Edits to a nanobody against a VapC family toxin

The target was a type II toxin-antitoxin system VapC family toxin from Methanospirillum.

Target sequence: MTSTSMTKSDIVFVDTSALYALFNESDMDHLSAITCMHELTQNQCSFIISNFIVDEIYTLLLTKVNRSVALKITEYLISEWVVERISYEDEQRAMSILKSSKDKSYSYTDSTSFALMERLGIKYAFAFDKHFQQYGLKVFFH

Starting nanobody, numbered sequentially along the chain: QVQLVESGGGLVQVGGSLRLSCVVSGSISGLGDMGWYRQAPGKRREMVADIFSLGETFYAGSVKGRFTISRDNAKKTSYLQMNNVKPEDTGVYYCRLQYRLSYWGQGTQVTVSS

Predicted starting complex, target first:
Amino acid sequence: MTSTSMTKSDIVFVDTSALYALFNESDMDHLSAITCMHELTQNQCSFIISNFIVDEIYTLLLTKVNRSVALKITEYLISEWVVERISYEDEQRAMSILKSSKDKSYSYTDSTSFALMERLGIKYAFAFDKHFQQYGLKVFFH
Amino acid sequence: QVQLVESGGGLVQVGGSLRLSCVVSGSISGLGDMGWYRQAPGKRREMVADIFSLGETFYAGSVKGRFTISRDNAKKTSYLQMNNVKPEDTGVYYCRLQYRLSYWGQGTQVTVSS
Repeated sequence: MTSTSMTKSDIVFVDTSALYALFNESDMDHLSAITCMHELTQNQCSFIISNFIVDEIYTLLLTKVNRSVALKITEYLISEWVVERISYEDEQRAMSILKSSKDKSYSYTDSTSFALMERLGIKYAFAFDKHFQQYGLKVFFH
Repeated sequence: QVQLVESGGGLVQVGGSLRLSCVVSGSISGLGDMGWYRQAPGKRREMVADIFSLGETFYAGSVKGRFTISRDNAKKTSYLQMNNVKPEDTGVYYCRLQYRLSYWGQGTQVTVSS
């Protein structure tokens, strides 16, 4: 009877690919991203990103859209979302992940995201690329 | 510390109108995204309308063209104008605020009678 399969208060880590889809109306995945965000919100999930994701989304919007959008969206994220700091220990773990993942093309940011999720016990990600699922995380959408 | 209080619910006849209000109170330094969700008996809570702090609005297909979300940041309030209501609009309407965390109101009942 409860909505516990995606329980109230689950924390979802949001990757750059999902943010880009959400905030670029011209992206092929825009409507899918909006739908997923609403589904997660209906299940009362909370969203978290890292300071490395903030860096990545600013640069991506700057290069693929324009400076005005990059500034507006980044200011919105840092003021209105939970932004978790990547620690020194997270970066040490991220390097270990990269070294042990010989057959994968994880970015440094991907590996810091994985490390942060491990440290915080976060099992769910909102992302549109394969890397989070390849790492063994439960990925919403696709 | 942060509270969301809905008002304006009640009984309305098919084809009628209601305006729901949600006032945000408490220690909060800014307003984030605001929205309205609803839950009918035996159904999942579903999105009705969202209005982002950046100004974009989104509507469920079933209410598009009939409902309008707006906000007054000075009053820390969101509004849902419900026009041409239908029996399927019956349910508990919850307001939502996303500012760092998600905050929800206790809900207000809307009942559409024929």

All structures and outcomes described here were computed, and none was measured in an assay.

The first mutant carried Q98R in CDR3, and predicted affinity increased. The original glutamine had only grazed target E80, whereas the arginine lay against target F47. Binder G32 also gained a backbone hydrogen bond to target E80, and binder R100 came to rest on target W81. A long, positively charged side chain probably suited this aromatic patch beside an acidic residue. The edit was kept.

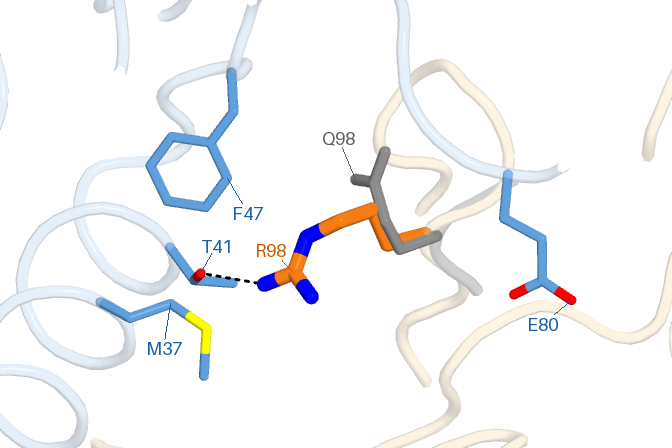
Q98R is shown with the old side chain in gray, the new one in orange, and target M37, T41, F47 and E80 in blue. In every panel, a dashed line is a polar contact in that particular model; the discussion ignores those that don't recur across predictions.

Adding F58Y in CDR2 raised computed binding again. Both rings packed against I34 and H38 on a target helix. Tyrosine preserved the aromatic surface and added a hydroxyl, but no new contact accounted for the gain. This mutant became the best design so far.

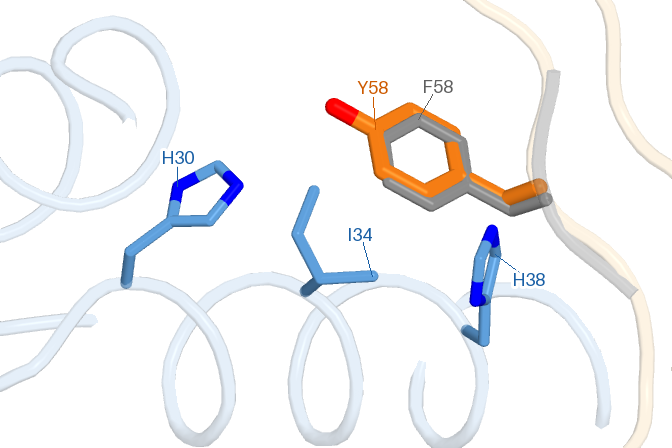
F58Y is shown with target H30, I34 and H38.

E56M, also in CDR2, was predicted to stabilize the complex. The glutamate had sat close to target E25, pairing two negative charges. Methionine instead settled against target F23, and binder L54 now touched that ring as well. The likely benefit was the exchange of a repulsive charge for a flexible, nonpolar chain that could fit against the ring. E56M was carried forward with Q98R and F58Y.

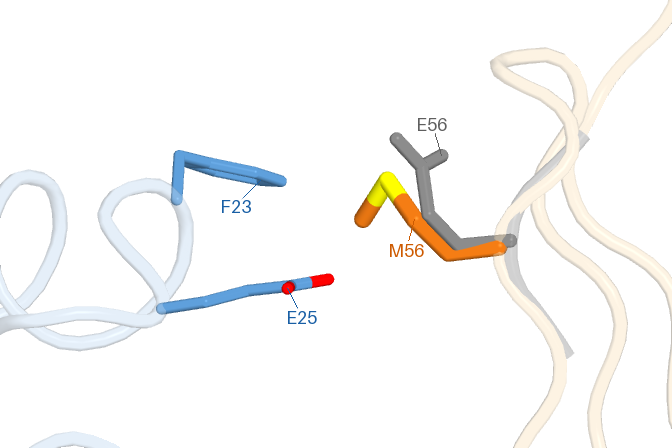
E56M is shown with target F23 and E25.

With D33I in CDR1, predicted affinity decreased sharply. The aspartate had packed against target Y76 and hydrogen bonded to it, despite lying near the like charge of target E80. The mutant adopted a different pose, with the isoleucine against target I11 and L120. An isoleucine side chain cannot form hydrogen bonds, so the link to Y76 may have mattered more than relief from the repulsion. The edit was discarded.

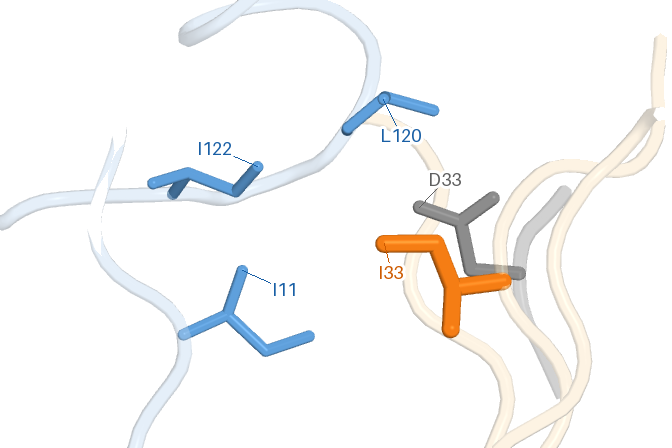
D33I is shown with target I11, L120 and I122, with the old binder laid onto the new pose.

The CDR3 edit R100I sent computed binding far down and was not kept. The arginine had hydrogen bonded to the backbone of target S79, formed a backbone-to-backbone hydrogen bond with target E80, and lain across target E80 and W81. The mutant could not be placed reliably on the target. A short, branched hydrocarbon presumably could not replace arginine's reach and charge at this acidic and aromatic site.

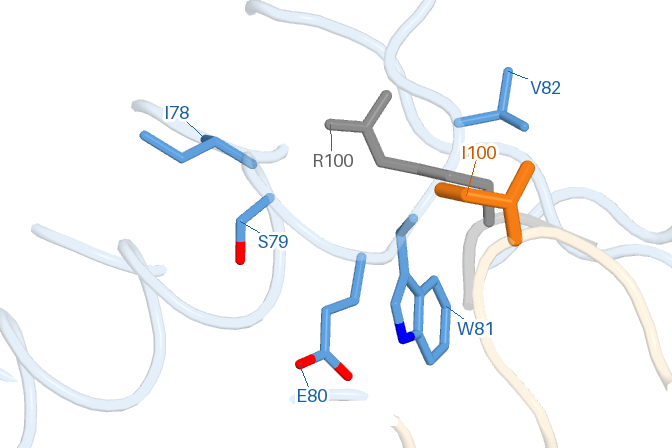
R100I is shown with target I78, S79, E80, W81 and V82.

Y58R was predicted to destabilize the complex greatly, so the tyrosine stayed. Its ring had covered target I34 and H38, while the arginine mutant yielded no dependable binding arrangement. Since both phenylalanine and tyrosine had been accommodated, this stretch of helix appeared to favor a flat aromatic group over a flexible, charged one.

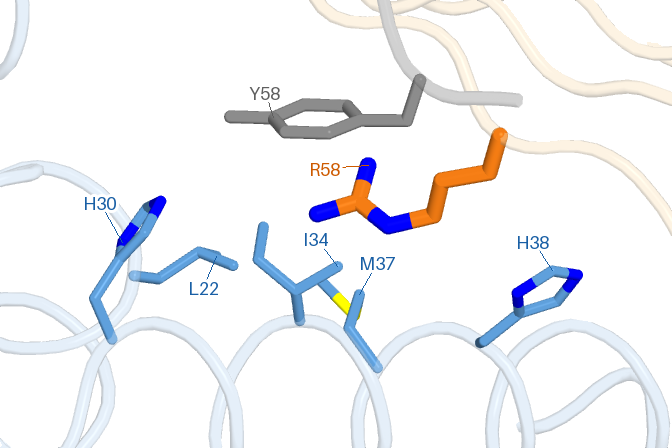
Y58R is shown with target L22, H30, I34, M37 and H38.

R98K left predicted affinity essentially unchanged. Lysine maintained the arginine's contact with target F47 and also reached target W81. Both residues offer a long aliphatic stem and a positive tip, which suggested that these shared features mattered more than the guanidinium group itself. The best design so far retained R98.

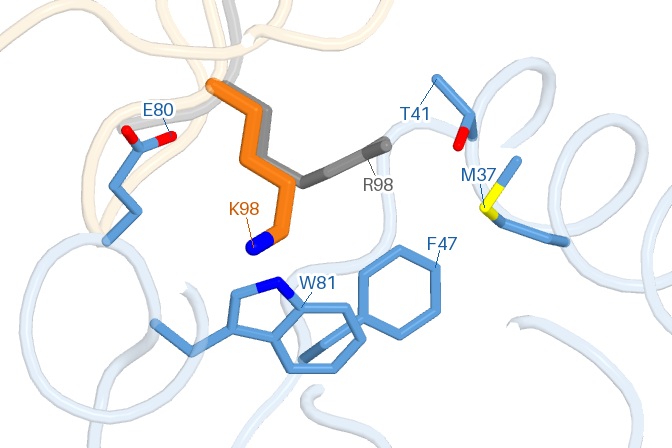
R98K is shown with target M37, T41, F47, E80 and W81.

Computed binding dropped steeply with R100W, and the edit was rejected. In place of the arginine's hydrogen bonds to target S79 and E80 and its packing on target E80 and W81, the prediction offered no settled pose. Tryptophan is large but rigid and uncharged, so bulk alone seemed insufficient here, even next to an aromatic target residue.

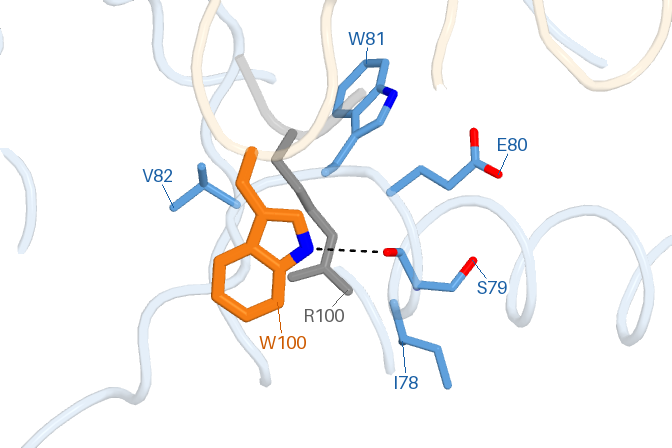
R100W is shown with target I78, S79, E80, W81 and V82.

The next mutant, S102G in CDR3, showed a large decrease in predicted affinity. The serine had only brushed target C45, and the glycine made no consistent contact. Binder R100 gained packing against target V82, and binder L101 gained packing and a backbone hydrogen bond with target S46, so the contacts did not explain the loss. Glycine may have made the loop too flexible. The serine was retained.

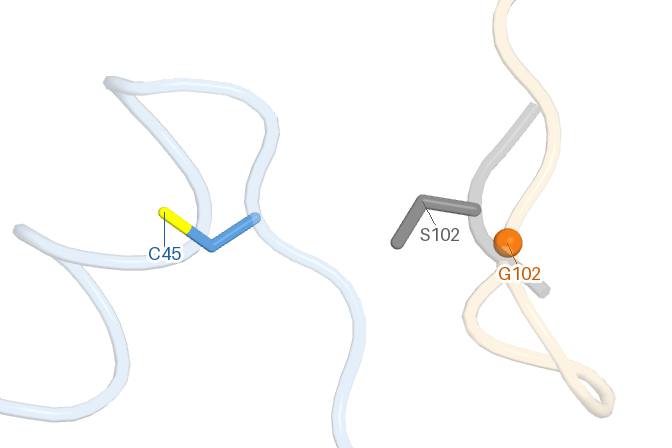
S102G is shown with target C45.

For L54R in CDR2, the prediction was a strongly destabilized complex. The leucine had nestled among target F23, K72 and Y76, whereas the arginine touched only target I73. A compact hydrophobic side chain probably fitted the two rings and the lysine stem better, and a positive charge near K72 may have added to the cost. The edit was not adopted.

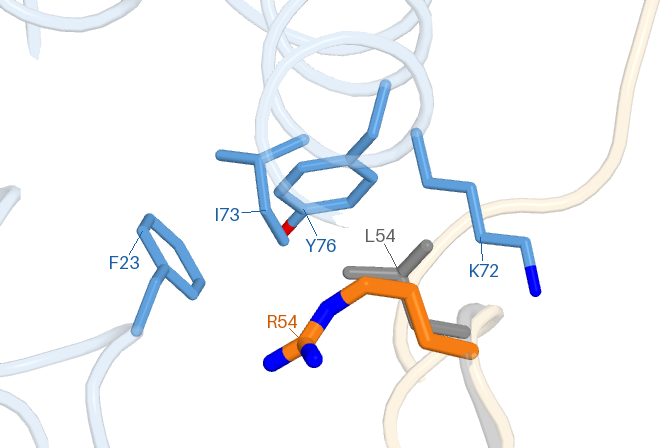
L54R is shown with target F23, K72, I73 and Y76.

D33R lowered computed binding by a wide margin and was set aside. In principle, reversing the charge could have turned the repulsion from target E80 into an attraction. However, the mutant had no trustworthy pose, and thus nothing to replace the aspartate's hydrogen bond and packing with target Y76. Arginine was perhaps too long for a position that a small polar residue had filled.

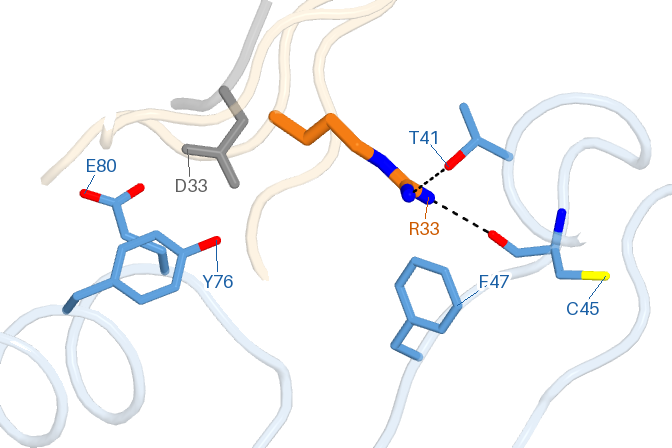
D33R is shown with target T41, C45, F47, Y76 and E80.

Predicted affinity fell markedly with L31P in CDR1. The proline packed against target E80, which the leucine had scarcely reached, but neighboring binder G32 lost its backbone hydrogen bond to that residue. In the framework, binder Y37 and M47 lost their packing and backbone hydrogen bond, respectively, with target Q42. New hydrogen bonds, from binder R44 to target N43 and from binder R96 to the backbone of target T41 and C45, did not compensate. Proline's rigid backbone may have reshaped the loop, and the leucine was kept.

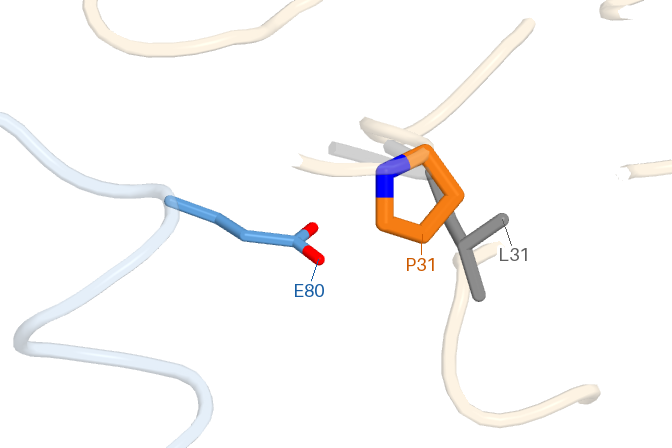
L31P is shown with target E80.

R100Q was predicted to destabilize the complex severely and was dropped. Glutamine preserved both hydrogen bonds, to the backbones of target S79 and E80, but lost the packing on target E80 and W81. The pose shifted, and binder D50 lost its hydrogen bond and packing with target H38. Binder Y37 traded packing on target Q42 for a hydrogen bond to the backbone of target T41, while binder M47 gained packing on Q42 and binder L31 a backbone hydrogen bond to E80. Taken with the isoleucine and tryptophan mutants, this implied that position 100 needed arginine's combination of length, charge and hydrogen bonding.

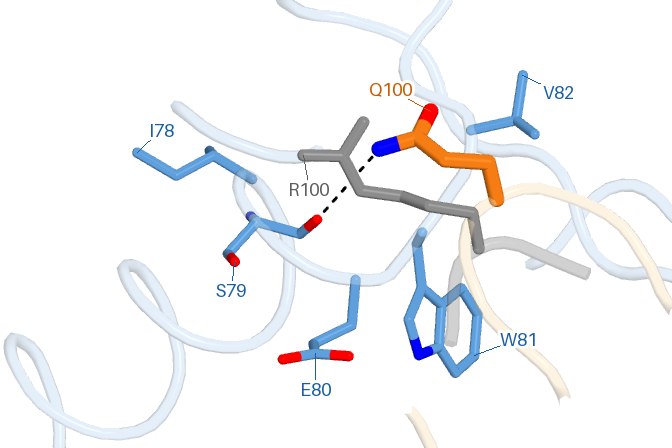
R100Q is shown with target I78, S79, E80, W81 and V82.

The CDR2 edit D50H brought computed binding down substantially. The aspartate had hydrogen bonded to target H38 and packed against it, while the histidine lay against target T41 instead. Binder D33 lost its packing on target Y76. Binder Y37 lost its packing on target T41 and Q42, which binder M47 took up, and gained a hydrogen bond to the T41 backbone. A small carboxylate was probably a better partner for H38 than a second, bulkier imidazole. D50 was retained.

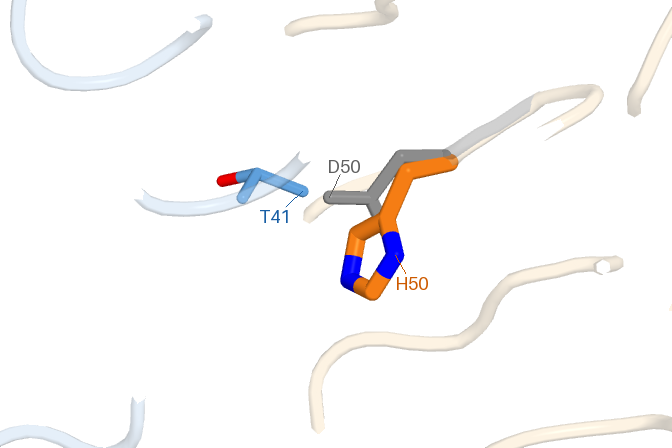
D50H is shown with target T41, with the old binder laid onto the new pose.

With D33E, predicted affinity decreased, though less than with isoleucine or arginine at this position. Glutamate kept the hydrogen bond to target Y76 but no longer packed against it. Binder G32 also lost its backbone hydrogen bond to target E80, and binder D50 its packing on target H38. The three substitutions together suggested that the hydrogen bond was valuable and that aspartate's short length allowed the closest fit. The edit was not kept.

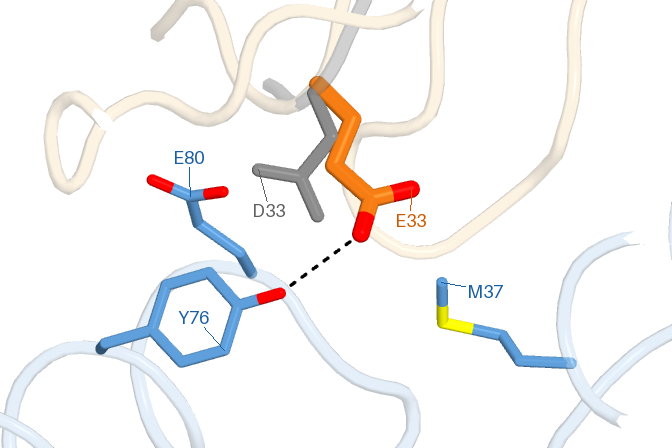
D33E is shown with target M37, Y76 and E80.

M56I produced a large fall in computed binding. Isoleucine still touched target F23, as methionine had, but binder D50 lost its hydrogen bond and packing with target H38. Binder L31, Y37 and M47 changed contacts as they had in the R100Q mutant. Hydrophobicity alone was apparently not enough, and the stiffer, branched side chain may have reached F23 only by disturbing the fit elsewhere. The methionine remained.

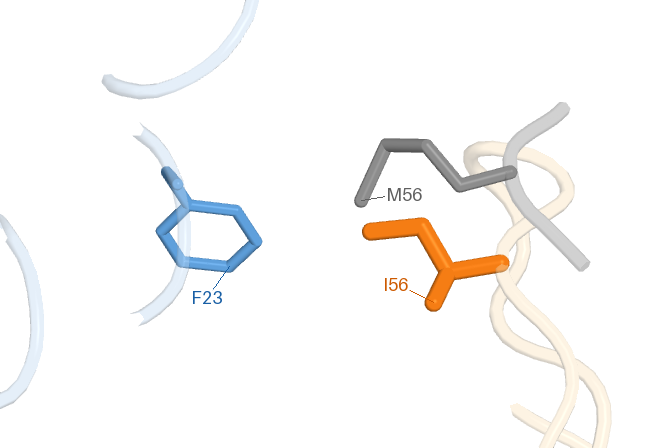
M56I is shown with target F23.

L101V in CDR3 made no appreciable difference to predicted affinity. The leucine had been in marginal contact with target S46 and V82, and the shorter valine had no persistent partner. Binder Y58 gained packing on target H30, while binder W104 lost its packing on target Q44. This side chain appeared to contribute little to the interface, and the best design so far was left as it was.

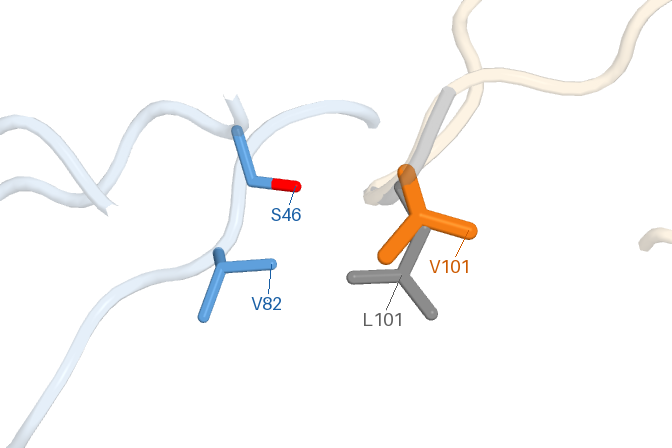
L101V is shown with target S46 and V82.

The best design overall combined Q98R, F58Y and E56M. Its predicted affinity was far higher than that of the starting nanobody, and its interface was modelled with confidence.

Final sequence: QVQLVESGGGLVQVGGSLRLSCVVSGSISGLGDMGWYRQAPGKRREMVADIFSLGMTYYAGSVKGRFTISRDNAKKTSYLQMNNVKPEDTGVYYCRLRYRLSYWGQGTQVTVSS

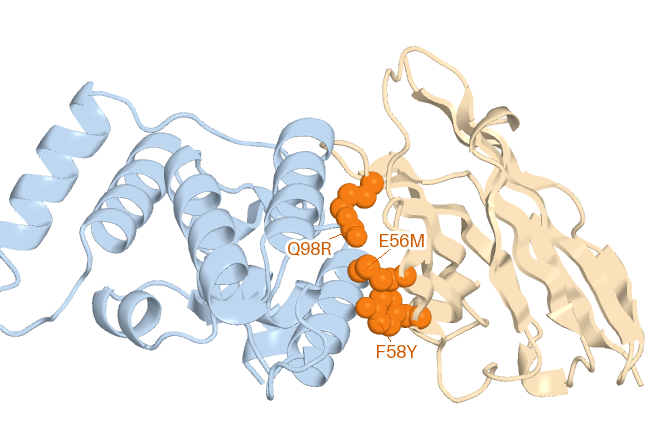
The whole final complex is shown with the target in pale blue, the binder in pale orange, and the side chains that differ from the start as orange spheres.

The predictions favored a binder that met the target's hydrophobic patches with well-fitted side chains. In CDR2, this meant leucine at 54 against target F23, K72 and Y76, flexible methionine at 56 against target F23, and an aromatic ring at 58, preferably tyrosine, over target I34 and H38. In CDR3, it meant arginine or lysine at 98 against target F47, and arginine at 100 along target S79, E80 and W81. Short aspartates at binder positions 33 and 50 were favored as hydrogen bond partners for target Y76 and H38. Binder G32, S53 and Y99 also engaged target E80, while framework residues Y37, R44, M47 and W104 lined the target surface from H38 to Q44, although none of these was varied.

The predictions argued against an acidic residue at binder position 56 near target E25, a branched isoleucine at that position, and arginine at 54 or 58. They also disfavored every tested replacement of binder D33, D50 and R100, along with proline at 31 and glycine at 102, which may have altered the loops despite those positions' slight contact with the target. Binder position 101 tolerated either leucine or valine.